# Designing a minibinder for a cyanobacterial UspA domain

Our target is a UspA domain-containing protein from Cyanophyceae.

Target sequence: MFDTVLFPIDRSRQALDTAAVALRLVQQHGSRLVLLSVVEAEDDPAAVAQLLEEARGSFEQAGVSCQVIEREGKPAFVIGDVADEINADVIVMGTRGIALESDQQSTAARVIQLAPCPVLVVP

Starting minibinder: RNYEGYVYFRFPGDKSGFKFKLNADDIVIVDVKSEEQKKKAEKVFKEKAKKYGLEEVTLEVVIN

Co-folded model of the target and the binder:
Amino acid sequence: MFDTVLFPIDRSRQALDTAAVALRLVQQHGSRLVLLSVVEAEDDPAAVAQLLEEARGSFEQAGVSCQVIEREGKPAFVIGDVADEINADVIVMGTRGIALESDQQSTAARVIQLAPCPVLVVP
Amino acid sequence: RNYEGYVYFRFPGDKSGFKFKLNADDIVIVDVKSEEQKKKAEKVFKEKAKKYGLEEVTLEVVIN
Repeated sequence: MFDTVLFPIDRSRQALDTAAVALRLVQQHGSRLVLLSVVEAEDDPAAVAQLLEEARGSFEQAGVSCQVIEREGKPAFVIGDVADEINADVIVMGTRGIALESDQQSTAARVIQLAPCPVLVVP
Repeated sequence: RNYEGYVYFRFPGDKSGFKFKLNADDIVIVDVKSEEQKKKAEKVFKEKAKKYGLEEVTLEVVIN
């Protein structure tokens, strides 16, 4: 159960709490962890790449090897597409992660509508 | 700290979530108001869990 876990990188203030949930889930189930960074048009690619490598390093320090994916596009669509491509069993997201700043739940709500698998939402 | 040991679990397209306890047993918690609602929740959850390969998740239904 939860053999493949998709964790879209969370740039919010809740990023550490969301990552802790993903880590706990992966450790409990021996899951394959896939990190996803969604690059939007306004993003600095170097800053996004650095954030992704910092996240990978943190999981590796905790003893979890992970695959990384970087994709350009709109967050909810990219997350749904990648979840389908990797056959994700669950997506772990925060309520404020990579969402549009004008709506605290818009990206997570859209992911729940589009995803091929369940979503664990960290409040 | 507000979610120590649980988060919200959402099946695709669902309008509401379930409390999910991250522990060795992986428990989904559902609050209902009657025995009839409990039986319905158990049936619906079993069907969705089977659809998404989550049959090992434990369902705890609390009647309030």

Every structure and outcome here is a model's prediction, plausible but untested by experiment.

## 1. Positions 9 and 22

With arginine in place of Phe9 and tyrosine in place of Leu22, the binder is predicted to fall far behind the starting design. Phe9 rests on the target's Phe2, Pro118 and Leu120, and Leu22 on its Val21, Arg24 and Leu25. The variant has no reliable placement. Charge probably suits this oily patch poorly, though either mutation could be responsible.

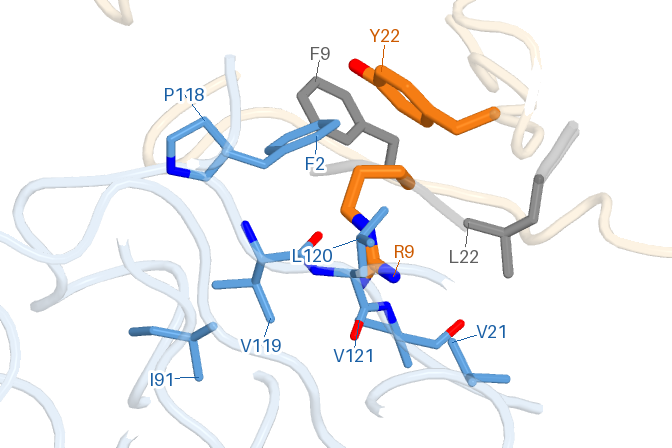
Arginine and tyrosine (orange) in place of Phe9 and Leu22 (gray), overlaid on the earlier pose near target Phe2, Val21 and Leu120 (blue). Here and below, any dashes link polar atoms that lie close in one sampled model; the discussion ignores those that don't recur across predictions.

## 2. Position 20

Here aspartate in place of Phe20 sharply lowers predicted binding. The ring lies against the target's Phe2 and Leu120, where a carboxylate would presumably be costly to bury. No convincing complex forms, so we keep the starting design.

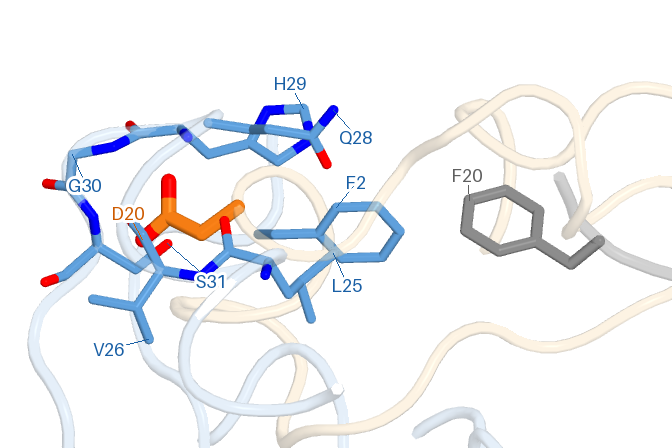
Aspartate in place of Phe20, overlaid on the earlier pose near target Phe2 and Leu25.

## 3. Position 10

As for phenylalanine in place of Arg10, modelled binding improves greatly. Both residues touch target Ile112 and share a backbone hydrogen bond with target Val119, but the ring also reaches the target's Val121. Covering more nonpolar surface plausibly explains the gain, even as the binder's Gly13 and Phe20 lose their contacts. This becomes the current lead.

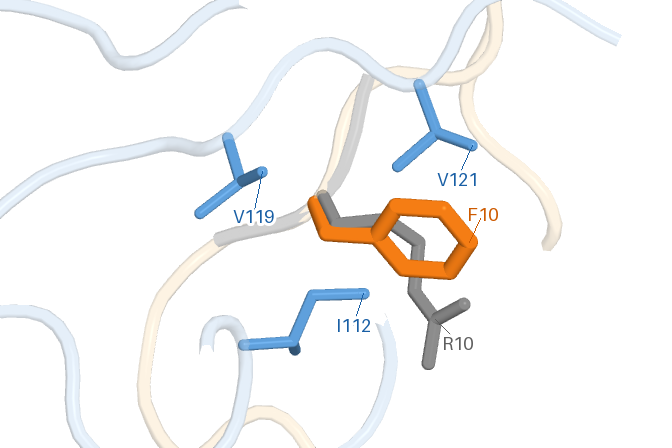
Phenylalanine in place of Arg10, with target Ile112, Val119 and Val121.

## 4. Positions 8 and 29

With tryptophan in place of Tyr8 and valine in place of Ile29, we expect a superior binder. Position 8 keeps its backbone hydrogen bond to target Val121, while its packing shifts from the target's Pro123 to that same valine. Binder position 29 has no lasting contact either way. The broader ring may help, but we cannot separate the mutations, and both carry forward.

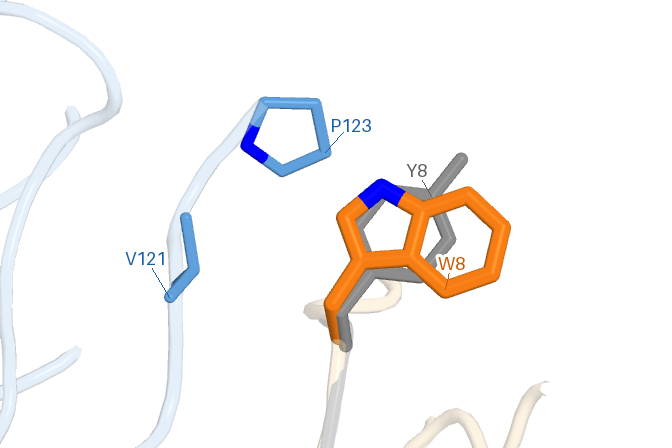
Tryptophan in place of Tyr8, with target Val121 and Pro123.

## 5. Positions 10 and 12

With serine in place of Phe10 and isoleucine in place of Pro12, the binder is predicted to badly underperform the current lead. Phe10 covers target Ile112 and Val121, and Pro12 meets target Ala115, Cys117 and Pro118. The model cannot place the variant reliably, perhaps because serine covers too little or the loop needs proline's rigidity.

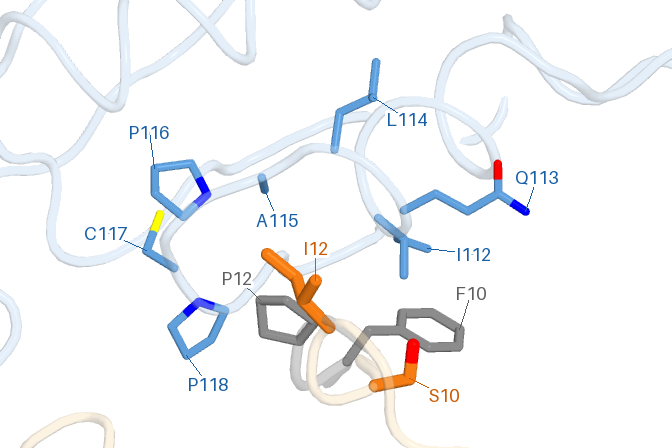
Serine and isoleucine in place of Phe10 and Pro12, overlaid on the earlier pose near target Ile112 and Pro118.

## 6. Position 24

Here methionine in place of Ala24 greatly lowers computed binding. The alanine's backbone hydrogen-bonds to target Arg24, whereas methionine only grazes that residue and target Gln28. The binder's Phe11, Pro12 and Leu22 also lose packing, suggesting a shift that new hydrogen bonds from its Gly13 and Asp14 cannot offset.

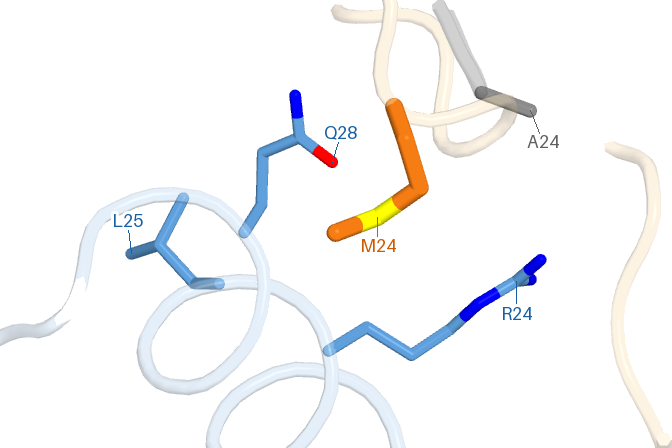
Methionine in place of Ala24 near target Arg24 and Gln28, with the old binder overlaid on the new pose.

## 7. Positions 7 and 52

Turning to alanine in place of Val7 and asparagine in place of Tyr52, predicted binding suffers. Alanine still touches the target's Leu120 and Val122 but misses its Val21. Asparagine keeps target Pro118 but loses Cys117. Each smaller side chain gives up nonpolar contact, so both may contribute.

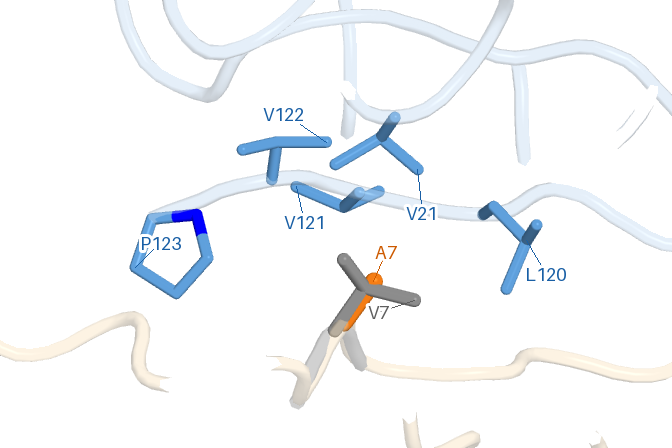
Alanine in place of Val7, with target Val21, Leu120 and Val122.

## 8. Position 11

With arginine installed in place of Phe11, we expect a far inferior binder. The ring sits against target Pro118, and the variant finds no dependable fit. Aromatic faces stack well on proline, an arrangement that a flexible, charged side chain probably cannot reproduce here.

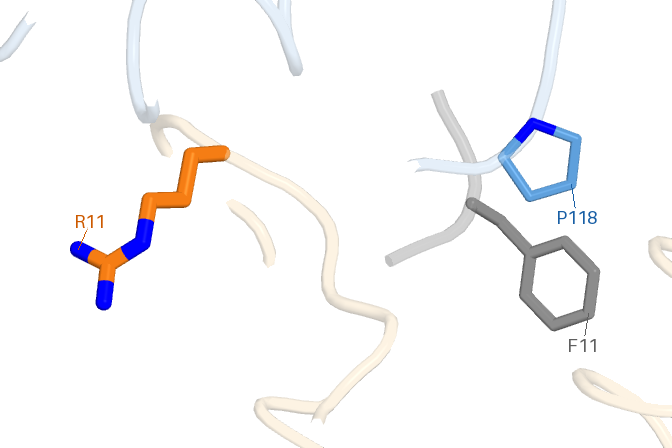
Arginine in place of Phe11, overlaid on the earlier pose beside target Pro118.

## 9. Position 57

With leucine in place of Val57, the binder roughly matches the current lead in predicted binding. Both side chains touch target Met1, so the extra carbon appears to add little. We keep valine.

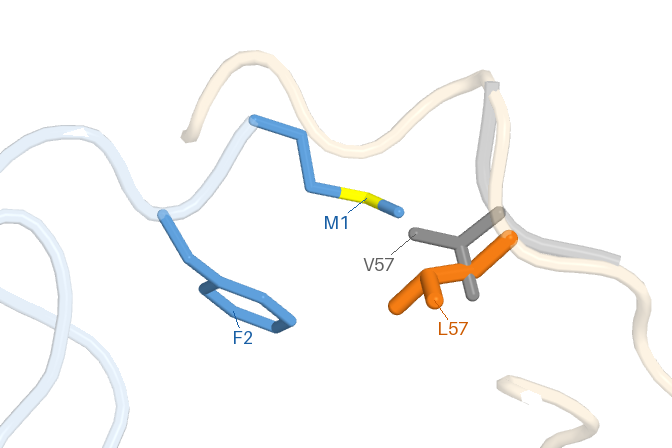
Leucine in place of Val57, with target Met1 and Phe2.

## 10. Positions 7 and 11

Here tyrosine in place of Val7 and glutamine in place of Phe11 steeply lower modelled binding, leaving the binder's placement uncertain. Tyrosine may crowd the space that valine fills among target Val21, Leu120 and Val122, while glutamine removes the ring from target Pro118. Either might account for the loss.

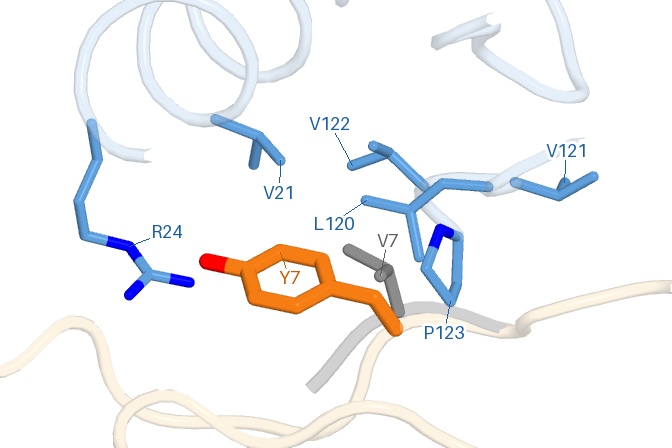
Tyrosine in place of Val7, with target Val21, Leu120 and Val122.

## 11. Positions 23 and 52

As for threonine in place of Asn23 and arginine in place of Tyr52, predicted binding suffers heavily. Asn23 only brushes target Arg24, whereas Tyr52 leans on target Cys117 and Pro118. Trading that ring for a charge seems the likelier cause, but with two mutations and no trustworthy complex, we cannot be sure.

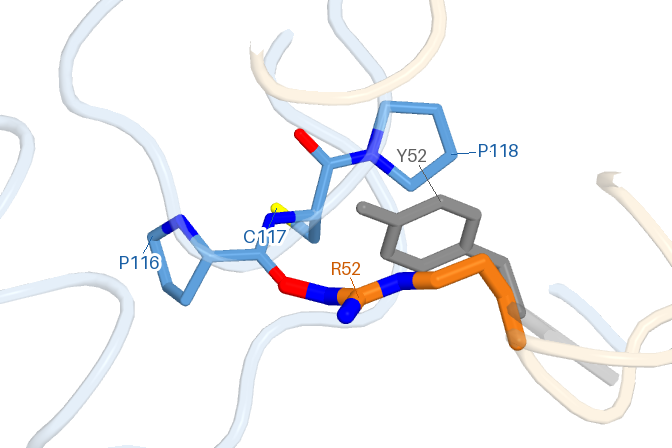
Arginine in place of Tyr52, with target Pro116, Cys117 and Pro118.

## 12. Position 9

With valine in place of Phe9, we expect a much weaker binder. Valine keeps the contact with target Leu120 but loses Pro118. The binder's Leu22 also slips off Leu120, and its Tyr52 off target Cys117. Perhaps this short, branched side chain underfills the site and unsettles its neighbours.

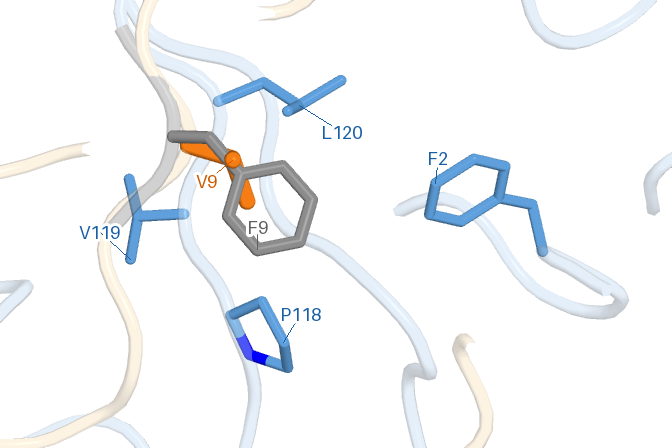
Valine in place of Phe9, with target Phe2, Pro118 and Leu120.

## 13. Positions 10 and 24

With tyrosine in place of Phe10 and methionine in place of Ala24, the binder is predicted to trail the current lead by a wide margin. Tyrosine preserves the contacts with target Ile112, Val119 and Val121, while methionine loses the backbone hydrogen bond to target Arg24. Methionine alone is already very costly in this background, so we learn little about tyrosine.

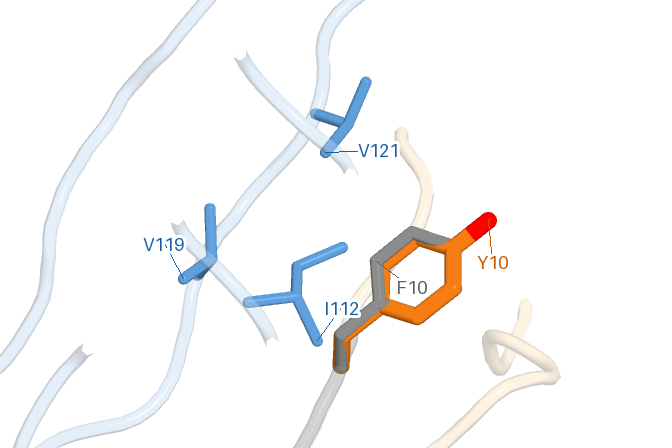
Tyrosine in place of Phe10, with target Ile112, Val119 and Val121.

## 14. Position 9

Here leucine in place of Phe9 raises predicted binding. Like valine, it keeps target Leu120 and loses Pro118, so those contacts do not explain the difference. Its longer reach may fill the space better than valine, with less bulk than the ring. Elsewhere, binder Asp26 gains contact with target Met1 and a hydrogen bond to target Gln28, and binder Ala24 switches its backbone bond to that glutamine. This becomes the current lead.

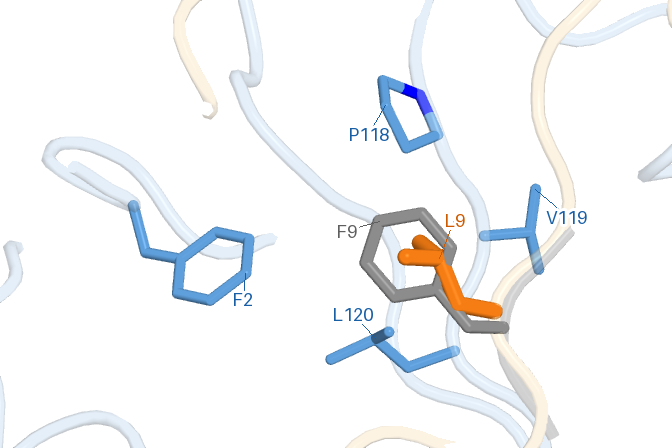
Leucine in place of Phe9, with target Phe2, Pro118 and Leu120.

## 15. Positions 21 and 24

Turning to leucine in place of Lys21 and methionine in place of Ala24, computed binding is essentially unaffected. Binder position 21 makes no steady contact in either form. Methionine keeps the backbone bond to target Gln28 and now lies against the target's Val21 and Arg24. Its cost seems to depend on context, possibly on whether a backbone bond survives. Neither mutation carries forward.

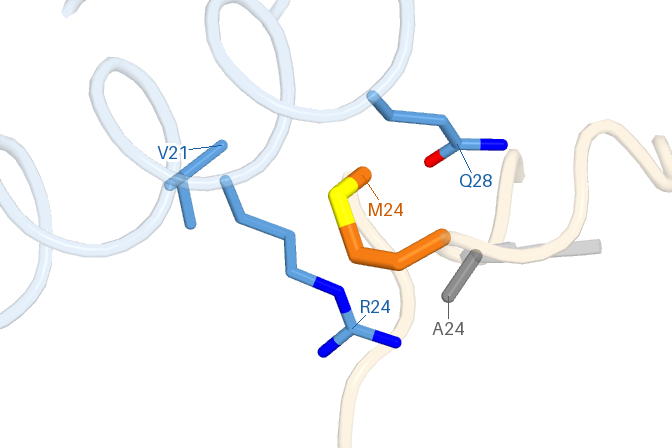
Methionine in place of Ala24, with target Val21, Arg24 and Gln28.

## 16. Positions 8 and 24

With tyrosine in place of Trp8 and methionine in place of Ala24, we expect a far inferior binder. In this background, either aromatic residue touches target Pro123 and pairs its backbone with target Val121. Methionine loses the hydrogen bond to target Gln28, and binder Leu22 leaves the target's Phe2 and Leu120. The interface appears to loosen, but we cannot blame either mutation alone.

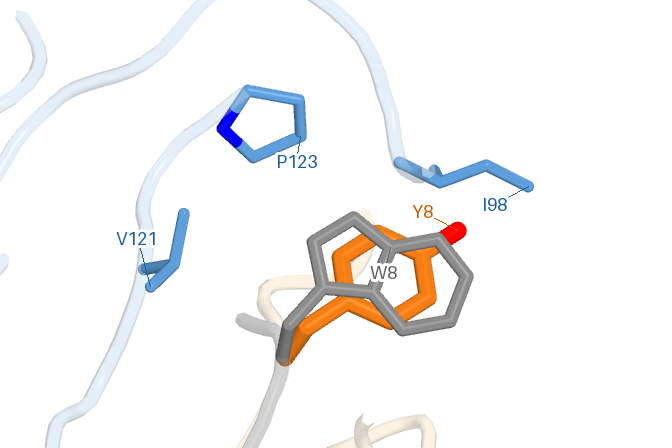
Tyrosine in place of Trp8, with target Ile98, Val121 and Pro123.

## What this target wants

The best design is variant 14, which carries Trp8, Leu9, Phe10 and Val29 and is predicted to bind far better than the start.

Final sequence: RNYEGYVWLFFPGDKSGFKFKLNADDIVVVDVKSEEQKKKAEKVFKEKAKKYGLEEVTLEVVIN

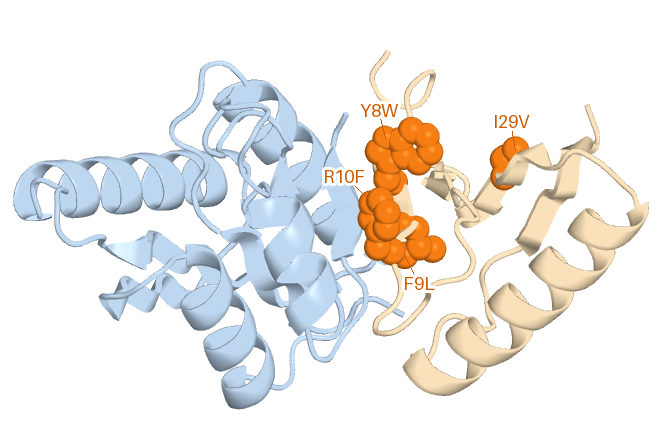
The final complex, with the target pale blue, the binder pale orange and the mutated side chains as orange spheres.

The predictions favor a binder strand that pairs its backbone with target Val119 and Val121 and covers the surrounding nonpolar surface. Along that strand, they prefer valine at 7, leucine at 9 over phenylalanine and especially valine, and phenylalanine at 10. Tryptophan at 8 looks useful, although it is never tested alone.

Around the target's Cys117 and Pro118, they favor keeping the rings of binder Phe11, Pro12 and Tyr52. The binder's Leu22, Leu54 and Val57 supply nonpolar cover near target Met1 and Phe2, while its Ala24 and Asp26 hydrogen-bond to the target helix at Gln28 and His29.

They argue against putting charge on the nonpolar patches, shortening side chains until they lose their reach, and placing methionine at binder position 24, where no variant carrying it comes out ahead.